# Fitting a Nanobody to an Acidic Site on a Cullin Neddylation Protein

A surface that mixes acidic and hydrophobic side chains poses a chemical problem. A binder must cover the nonpolar patches while leaving each nearby carboxylate either in water or with a polar partner. The target here, Defective in cullin neddylation protein from the yeast family Saccharomycetaceae, presented such a site across several helices and loops.

Target sequence: MASGTTNVSQQQVDKFRNAQIPEQLEDEILDVYARYSLDQDMTLRDLDGYFTDLEMPEELTKLVRRDEVVIPGTDVIDFSKIVKITYWLLIFMDNAAIVDDFWQLLVTCSGRDKQFPNVEWKDHVLGPNELKRIADFADMDDSSGVLDQLMKCATQGNRRYITYLDFAIILGKLGYLRF

Starting nanobody sequence: EVQLLESGGGLVQAGDSLRLSCAASGRSLFRREMGWFRQAPGKEREFVAAIKRFSTDIYYADSVKGRFTISRDNAKNTVYLQMNSLKPEDTAIYYCAASRPFLSDSYDDQDEYNYWGQGTQVTVSS

Backbone model:
Amino acid sequence: MASGTTNVSQQQVDKFRNAQIPEQLEDEILDVYARYSLDQDMTLRDLDGYFTDLEMPEELTKLVRRDEVVIPGTDVIDFSKIVKITYWLLIFMDNAAIVDDFWQLLVTCSGRDKQFPNVEWKDHVLGPNELKRIADFADMDDSSGVLDQLMKCATQGNRRYITYLDFAIILGKLGYLRF
Amino acid sequence: EVQLLESGGGLVQAGDSLRLSCAASGRSLFRREMGWFRQAPGKEREFVAAIKRFSTDIYYADSVKGRFTISRDNAKNTVYLQMNSLKPEDTAIYYCAASRPFLSDSYDDQDEYNYWGQGTQVTVSS
């Protein structure tokens, strides 16, 4: 058990939010990152190789967005960002049962799986219409704009939809992921 | 590539305790679910315990719940199995195993583990 109930939830949220990565794991990430950054900057074209060298599953890494890894306005990989997202992906893998169960429930309640039956579960996206259908299913009153606020929080206002990865990040920030 | 080496086995009497260690070399165990399996003479290998890579999510076979404790020390890249209140039916070769990097909900399925140690013998006399 990570910590007590009152301090564990906020302490765990702070550890997740701040990406307080164990030193041994950070060193391993640095070793792989160095393969792509010794002679020139690591860029987006190196990202697939980086994740492959770390043996990360493609069905998860394909969801990683450009703005989660690059220096703004460039294709150059920001080391702090790549460390953070790599650490978060490992946490999501360790919590896959809960993340997958909740995501599949959301996809089902949204009707997305019936509308797009050939899309893999992790590849679905949930936009405003899907979130409204989920809220209706859960018998939630959305007259106060809660769904719009949730969308903005999850996407930093940059998107009108959330992904599996966005949802996993929300769970981490809410203290539902153990690590 | 991960190489696993078990230690701590031996001959003990019923009711005694033993602590098995599984030291890993090569890559970090942080990225893997770890498990202990055992195989008694003339029987199929069976699941004993498993531990998630970051969390305290821990799973035990019913036959060892309350007596065995799995733990990990990431700084030493080592997984432990503390075995208390040992019984003659615990006699077996104990194997440490590491999962593939992405393991779904099959923590007790030995086919989901792709690295195995050589095993250590535990013999419990009555």
């Amino acid at each position: 058990m990570a910590s007590g109930t009152t301090n564990v939830s906020q302490q765990q949220v702070d550890k997740f939010r701040n990406a307080q990565i164990p030193e041994q794991l950070e060193d391993e990430i640095l070793d792989v990152y160095a393969r792509y950054s010794l002679d020139q900057d690591m860029t987006l074209r190196d990202l697939d190789g980086y994740f492959t060298d770390l043996e990360m599953p493609e069905e998860l890494t394909k969801l990683v967005r450009r703005d989660e890894v690059v220096i703004p306005g460039t294709d150059v990989i920001d080391f702090s960002k790549i460390v953070k997202i790599t650490y978060w992906l490992l946490i999501f893998m360790d919590n896959a049962a809960i993340v997958d169960d909740f995501w599949q429930l959301l996809v089902t309640c949204s009707g997305r799986d019936k509308q797009f039956p050939n899309v893999e579960w992790k590849d679905h996206v949930l936009g405003p219409n899907e979130l409204k259908r989920i809220a209706d299913f859960a018998d939630m009153d959305d007259s106060s704009g809660v769904l719009d606020q949730l969308m903005k929080c999850a996407t930093q206002g940059n998107r009108r939809y959330i992904t599996y990865l966005d949802f996993a990040i929300i769970l981490g920030k809410l203290g539902y992921l153990r690590f | 590539e991960v190489q696993l080496l078990e230690s701590g086995g031996g001959l003990v009497q019923a009711g005694d305790s033993l602590r098995l260690s599984c030291a890993a070399s090569g890559r970090s165990l942080f990225r893997r679910e770890m498990g202990w399996f055992r195989q008694a003479p003339g029987k199929e290998r069976e699941f004993v315990a498993a531990i998630k890579r970051f969390s305290t999510d821990i799973y035990y076979a019913d036959s060892v719940k309350g007596r065995f404790t799995i733990s990990r020390d990431n700084a030493k890249n080592t997984v432990y199995l503390q075995m208390n209140s040992l019984k003659p039916e615990d006699t077996a070769i104990y194997y440490c195993a590491a999962s593939r990097p992405f393991l779904s909900d099959s923590y007790d399925d030995q086919d989901e583990y792709n690295y195995w140690g050589q095993g250590t013998q535990v013999t419990v006399s009555s």

Residues are numbered sequentially along each chain, without an antibody numbering scheme. All structures and changes in binding were computed, and none was checked by experiment. Each trial made replacements in the best design so far, called the template, and was judged against it.

## CDR1 beside target Q24 and E28

Trial 1 made the replacement S28T in CDR1, where the serine grazed target Q24 and E28. It was predicted to be harmless but offered no gain, so the template stayed. The threonine had no stable contact, and binder R27 and R31 lost their salt bridges to target E55, suggesting that those pairs contributed little net benefit.

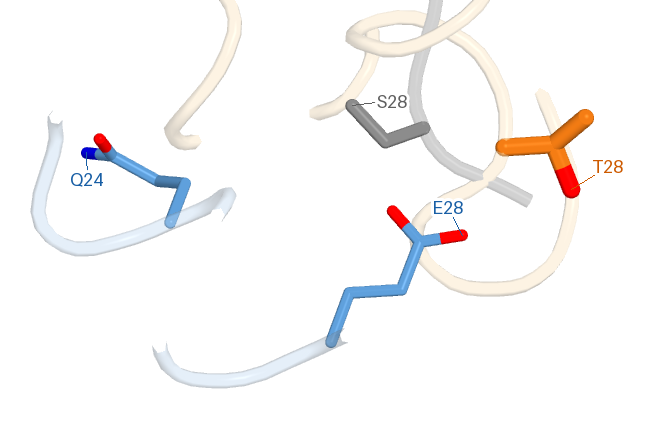
S28T near target Q24 and E28, with the old side chain gray, the new one orange and target residues blue. Each close-up shows one of several predicted models, with close polar atoms joined by dashes; the text goes by what most predictions agree on, which may be fewer bonds.

Trial 2 tried S28R at the same lightly touching serine. The prediction was that this was harmful, and it was dropped. The variant could not be placed reliably on the target, so its contacts offered no explanation, although arginine may have been too large where threonine had fitted.

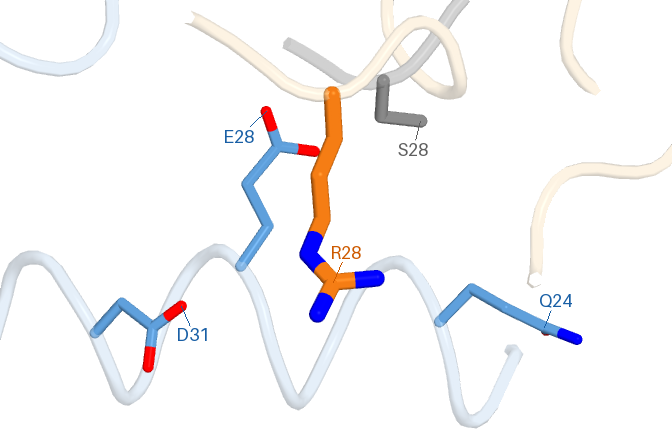
S28R with target Q24, E28 and D31.

## The CDR2 and CDR3 contacts

In trial 3, D57G removed a CDR2 aspartate that formed a salt bridge with target R178. The replacement was predicted to be harmless, and the template was unchanged. Glycine made no lasting contact, and binder R31, K52 and R53 each lost an interaction. The bridge seemed dispensable, perhaps because pairing charges barely repaid the cost of taking them from water.

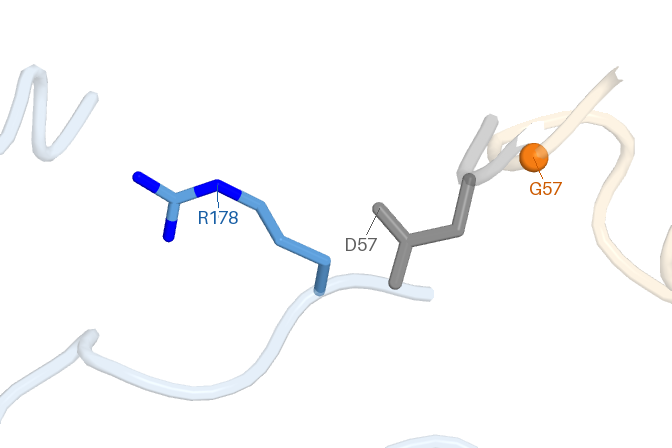
D57G with target R178.

Trial 4 introduced K52T in CDR2, shortening a lysine that lay against target D94. The computed effect was neutral, and the replacement was not kept. Threonine did not engage the target, while binder R27 and R53 gave up some contacts. The lysine's packing was apparently not essential.

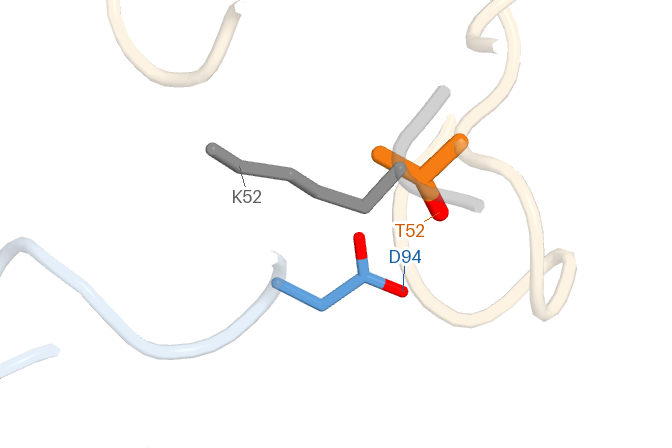
K52T with target D94.

Trial 5 moved to CDR3 with F102N, replacing a ring that rested on target P57. This too was predicted to be harmless, without displacing the template. The asparagine only brushed target M93, and binder R27, K52 and R53 lost interactions. Binder L103 now covered target P57, which may have compensated.

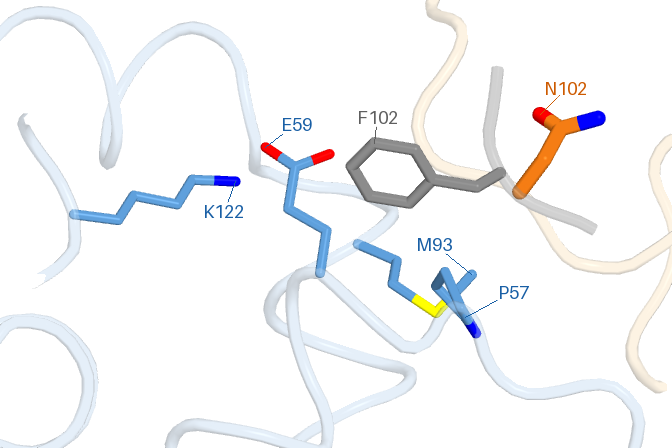
F102N with target P57, E59, M93 and K122.

## Target E55 and the helix carrying D94

Trial 6 combined R32Y in CDR1 with S55N in CDR2. The arginine had formed a salt bridge with target E55, whereas the serine had no regular partner. Together they were predicted to be very helpful, and the variant became the template.

The tyrosine hydrogen-bonded to target E55, and the asparagine remained unengaged. Binder R31 gained a hydrogen bond to the backbone of target D53 but left target L90, and binder R27 no longer sat near the like charge of target R35. Removing a charge from an arginine-rich loop may have eased repulsion while still satisfying the carboxylate, but neither replacement was tested alone.

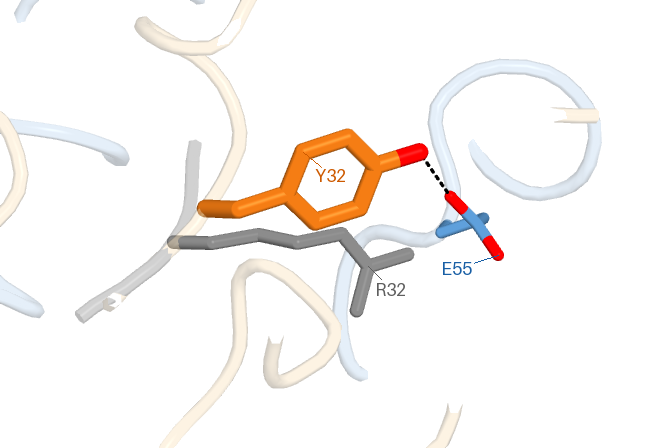
R32Y with target E55.

Trial 7 made F54L in CDR2. The phenylalanine packed against target Y87, L90, I91, D94 and F179, and its backbone hydrogen-bonded to D94. Leucine was predicted to be harmful and was rejected. It preserved the backbone bond but packed only against target L90 and I91, so it probably filled this hydrophobic patch less completely.

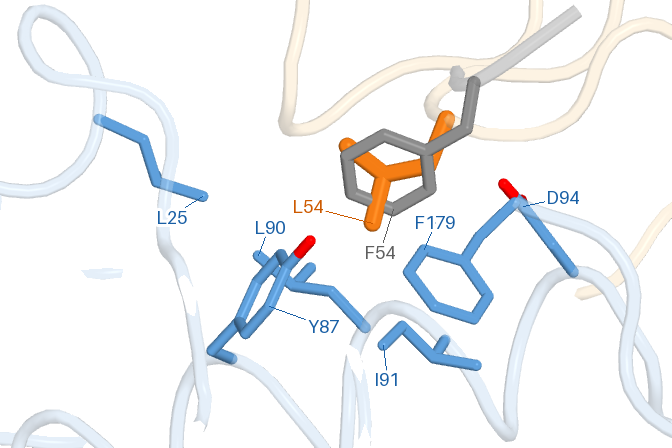
F54L among target L25, Y87, L90, I91, D94 and F179.

## CDR3 and the CDR2 flank

In trial 8, D105A replaced a CDR3 aspartate that scarcely reached target A97. The change was computed to be harmful, leaving the template in place. Alanine made no persistent contact, and binder Y32 lost its hydrogen bond to target E55. The aspartate's slight contact did not explain the result; it may have supported the loop arrangement indirectly.

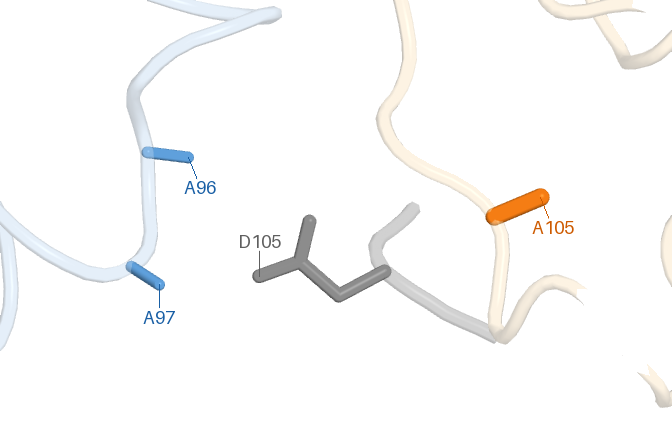
D105A with target A96 and A97.

Trial 9 tested L103Y at a CDR3 leucine with no consistent target contact. It was predicted to be harmless but no better, and was not adopted. The tyrosine lay against target M93, A96, D100 and K122, and binder R100 reached target E55. The cost of burying polar groups may have offset the extra packing.

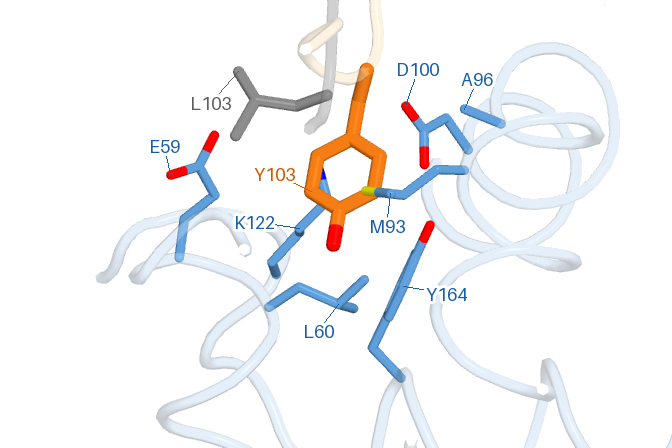
L103Y with nearby target residues, including M93, A96, D100 and K122.

Trial 10 paired F54S in CDR2 with F102Y in CDR3. The first ring occupied the patch around target L90 and I91, and the second touched target P57 and M93. The pair was predicted to be very harmful and was discarded. No reliable bound arrangement emerged. Loss of the ring at binder position 54 was a plausible cause, given trial 7, but the tyrosine's share remained unknown.

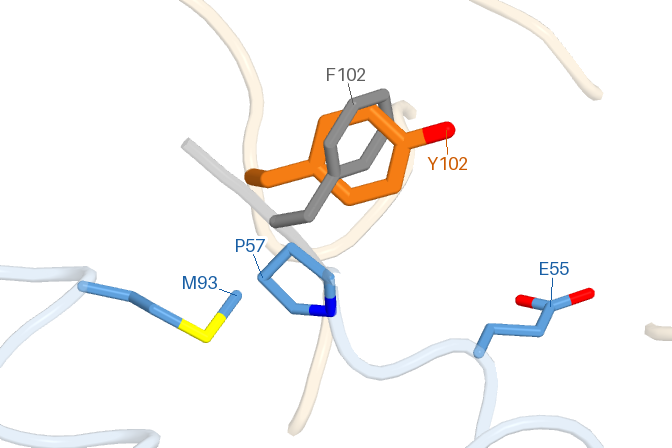
F102Y with target E55, P57 and M93.

Trial 11 made T56I and D57N in CDR2. The threonine touched target R178 and F179 and formed a backbone hydrogen bond to R178, which also paired with the aspartate. This combination was predicted to be harmful, so the template stood.

Isoleucine kept the packing without the hydrogen bond, and asparagine lost the salt bridge and merely skimmed target D94. Binder R100 and L103 gained contacts, while R31 and F102 lost some. Since D57G had been tolerated in the earlier template, suspicion fell on T56I or the combination, though neither cause was established.

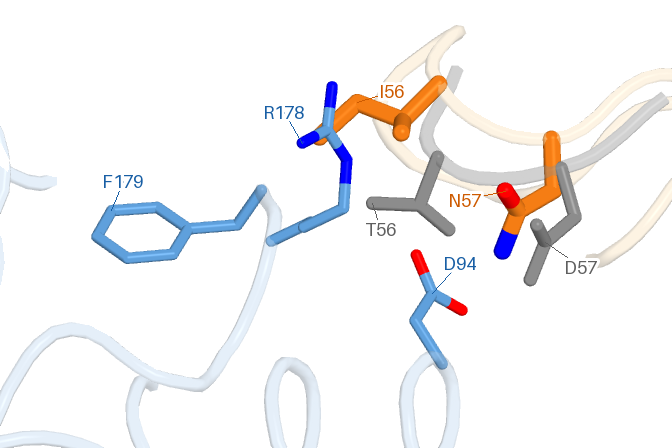
T56I and D57N with target D94, R178 and F179.

## The loops facing target E28, E55 and D94

Trial 12 made R31L in CDR1. The arginine formed salt bridges with target E28 and E55, hydrogen-bonded to the backbone of target D53 and L54, and packed against target E28 and L54. The replacement was predicted to be helpful and was carried into the template.

Leucine retained the packing and gave up the polar interactions. Binder R27 took over the bridge to target E28 and the bond to target D53, while binder S28 settled against E28. Position 31 thus seemed mainly to need nonpolar bulk, provided a neighbor could supply the charge.

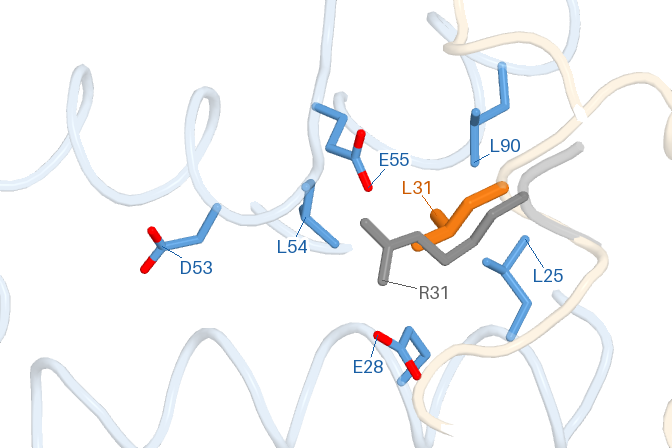
R31L with target L25, E28, D53, L54, E55 and L90.

Trial 13 joined S28L in CDR1 to R53V in CDR2. The serine now had packing and a backbone hydrogen bond with target E28. The arginine lay against target L90 and D94, holding D94 through a salt bridge and a backbone hydrogen bond. The predicted effect was severely harmful, and neither replacement was kept. The complex could not be modelled with confidence. Crowding at binder position 28, loss of the arginine's interactions, or both could have been responsible.

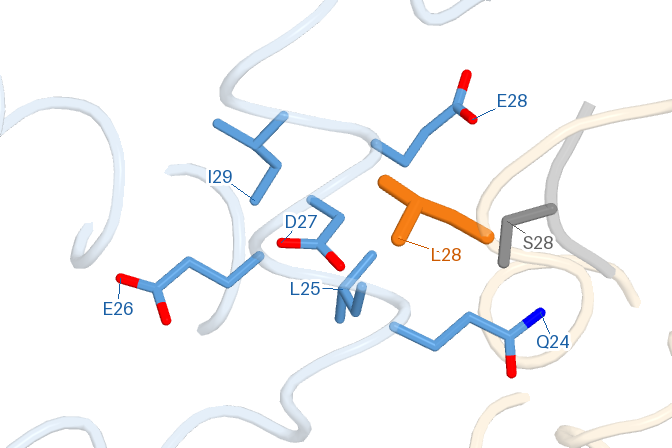
S28L laid onto the earlier design's pose, beside target Q24 through I29.

Trial 14 introduced P101G in CDR3, where proline rested against target E55 and M93. Glycine was predicted to be helpful, and this variant became the template. The new residue made only glancing contact with target M93, so direct packing did not account for the gain. A freer backbone may have let neighboring residues sit more comfortably.

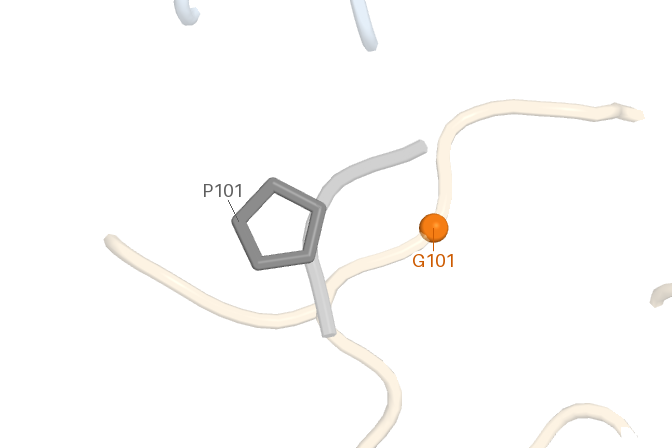
P101G with the old binder laid onto the new pose and no target residue near enough to draw.

Trial 15 applied F54L to this template, in which the ring touched target L25, Y87, L90, I91 and F179. Once again it was predicted to be harmful and was rejected. Leucine kept the backbone bond to target D94 but failed to reach L25 and F179, and binder R27 again approached target R35. Incomplete filling of the patch fitted both tests of this replacement.

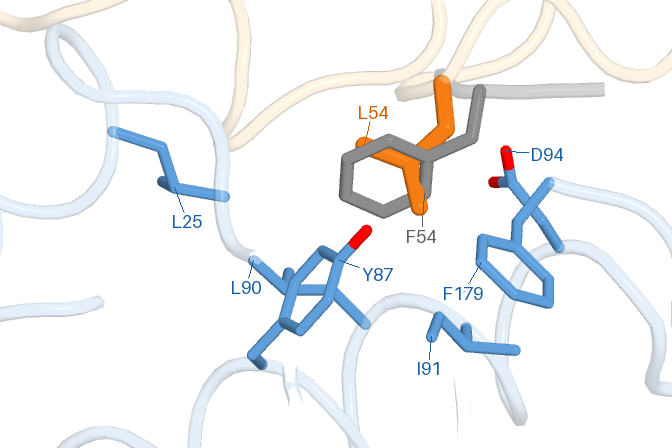
F54L with target L25, Y87, L90, I91, D94 and F179.

## The whole interface

The best design came from trial 14 and carried R31L, R32Y, S55N and P101G. It was predicted to be a large improvement on the start, and its interface was modelled with confidence.

Final nanobody sequence: EVQLLESGGGLVQAGDSLRLSCAASGRSLFLYEMGWFRQAPGKEREFVAAIKRFNTDIYYADSVKGRFTISRDNAKNTVYLQMNSLKPEDTAIYYCAASRGFLSDSYDDQDEYNYWGQGTQVTVSS

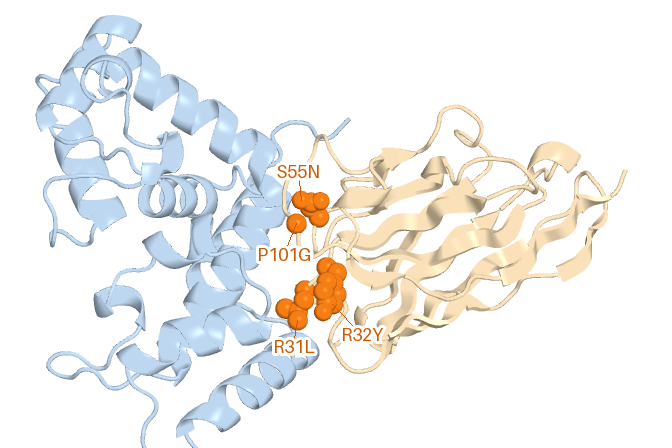
The final complex, with the target pale blue, the binder pale orange and side chains that differ from the start as orange spheres.

The predictions favored phenylalanine at binder position 54, spanning target L25, Y87, L90, I91 and F179, with binder R53 beside it pairing with target D94, although that arginine was never tested alone. In CDR1 they favored a small residue at 28, leucine at 31, and R27 as the partner for target E28 and E55. A hydrogen-bonding tyrosine at binder position 32 was favored in company with N55. In CDR3 they favored glycine at 101 and retention of D105.

Binder positions 52, 57, 102 and 103 each tolerated a single replacement without predicted benefit. The predictions argued against shrinking F54, placing a bulky side chain at 28, making D105A, or combining T56I with D57N. Despite its acidity, this site was predicted to prefer well-fitted hydrophobic groups and selected polar partners over an abundance of arginines.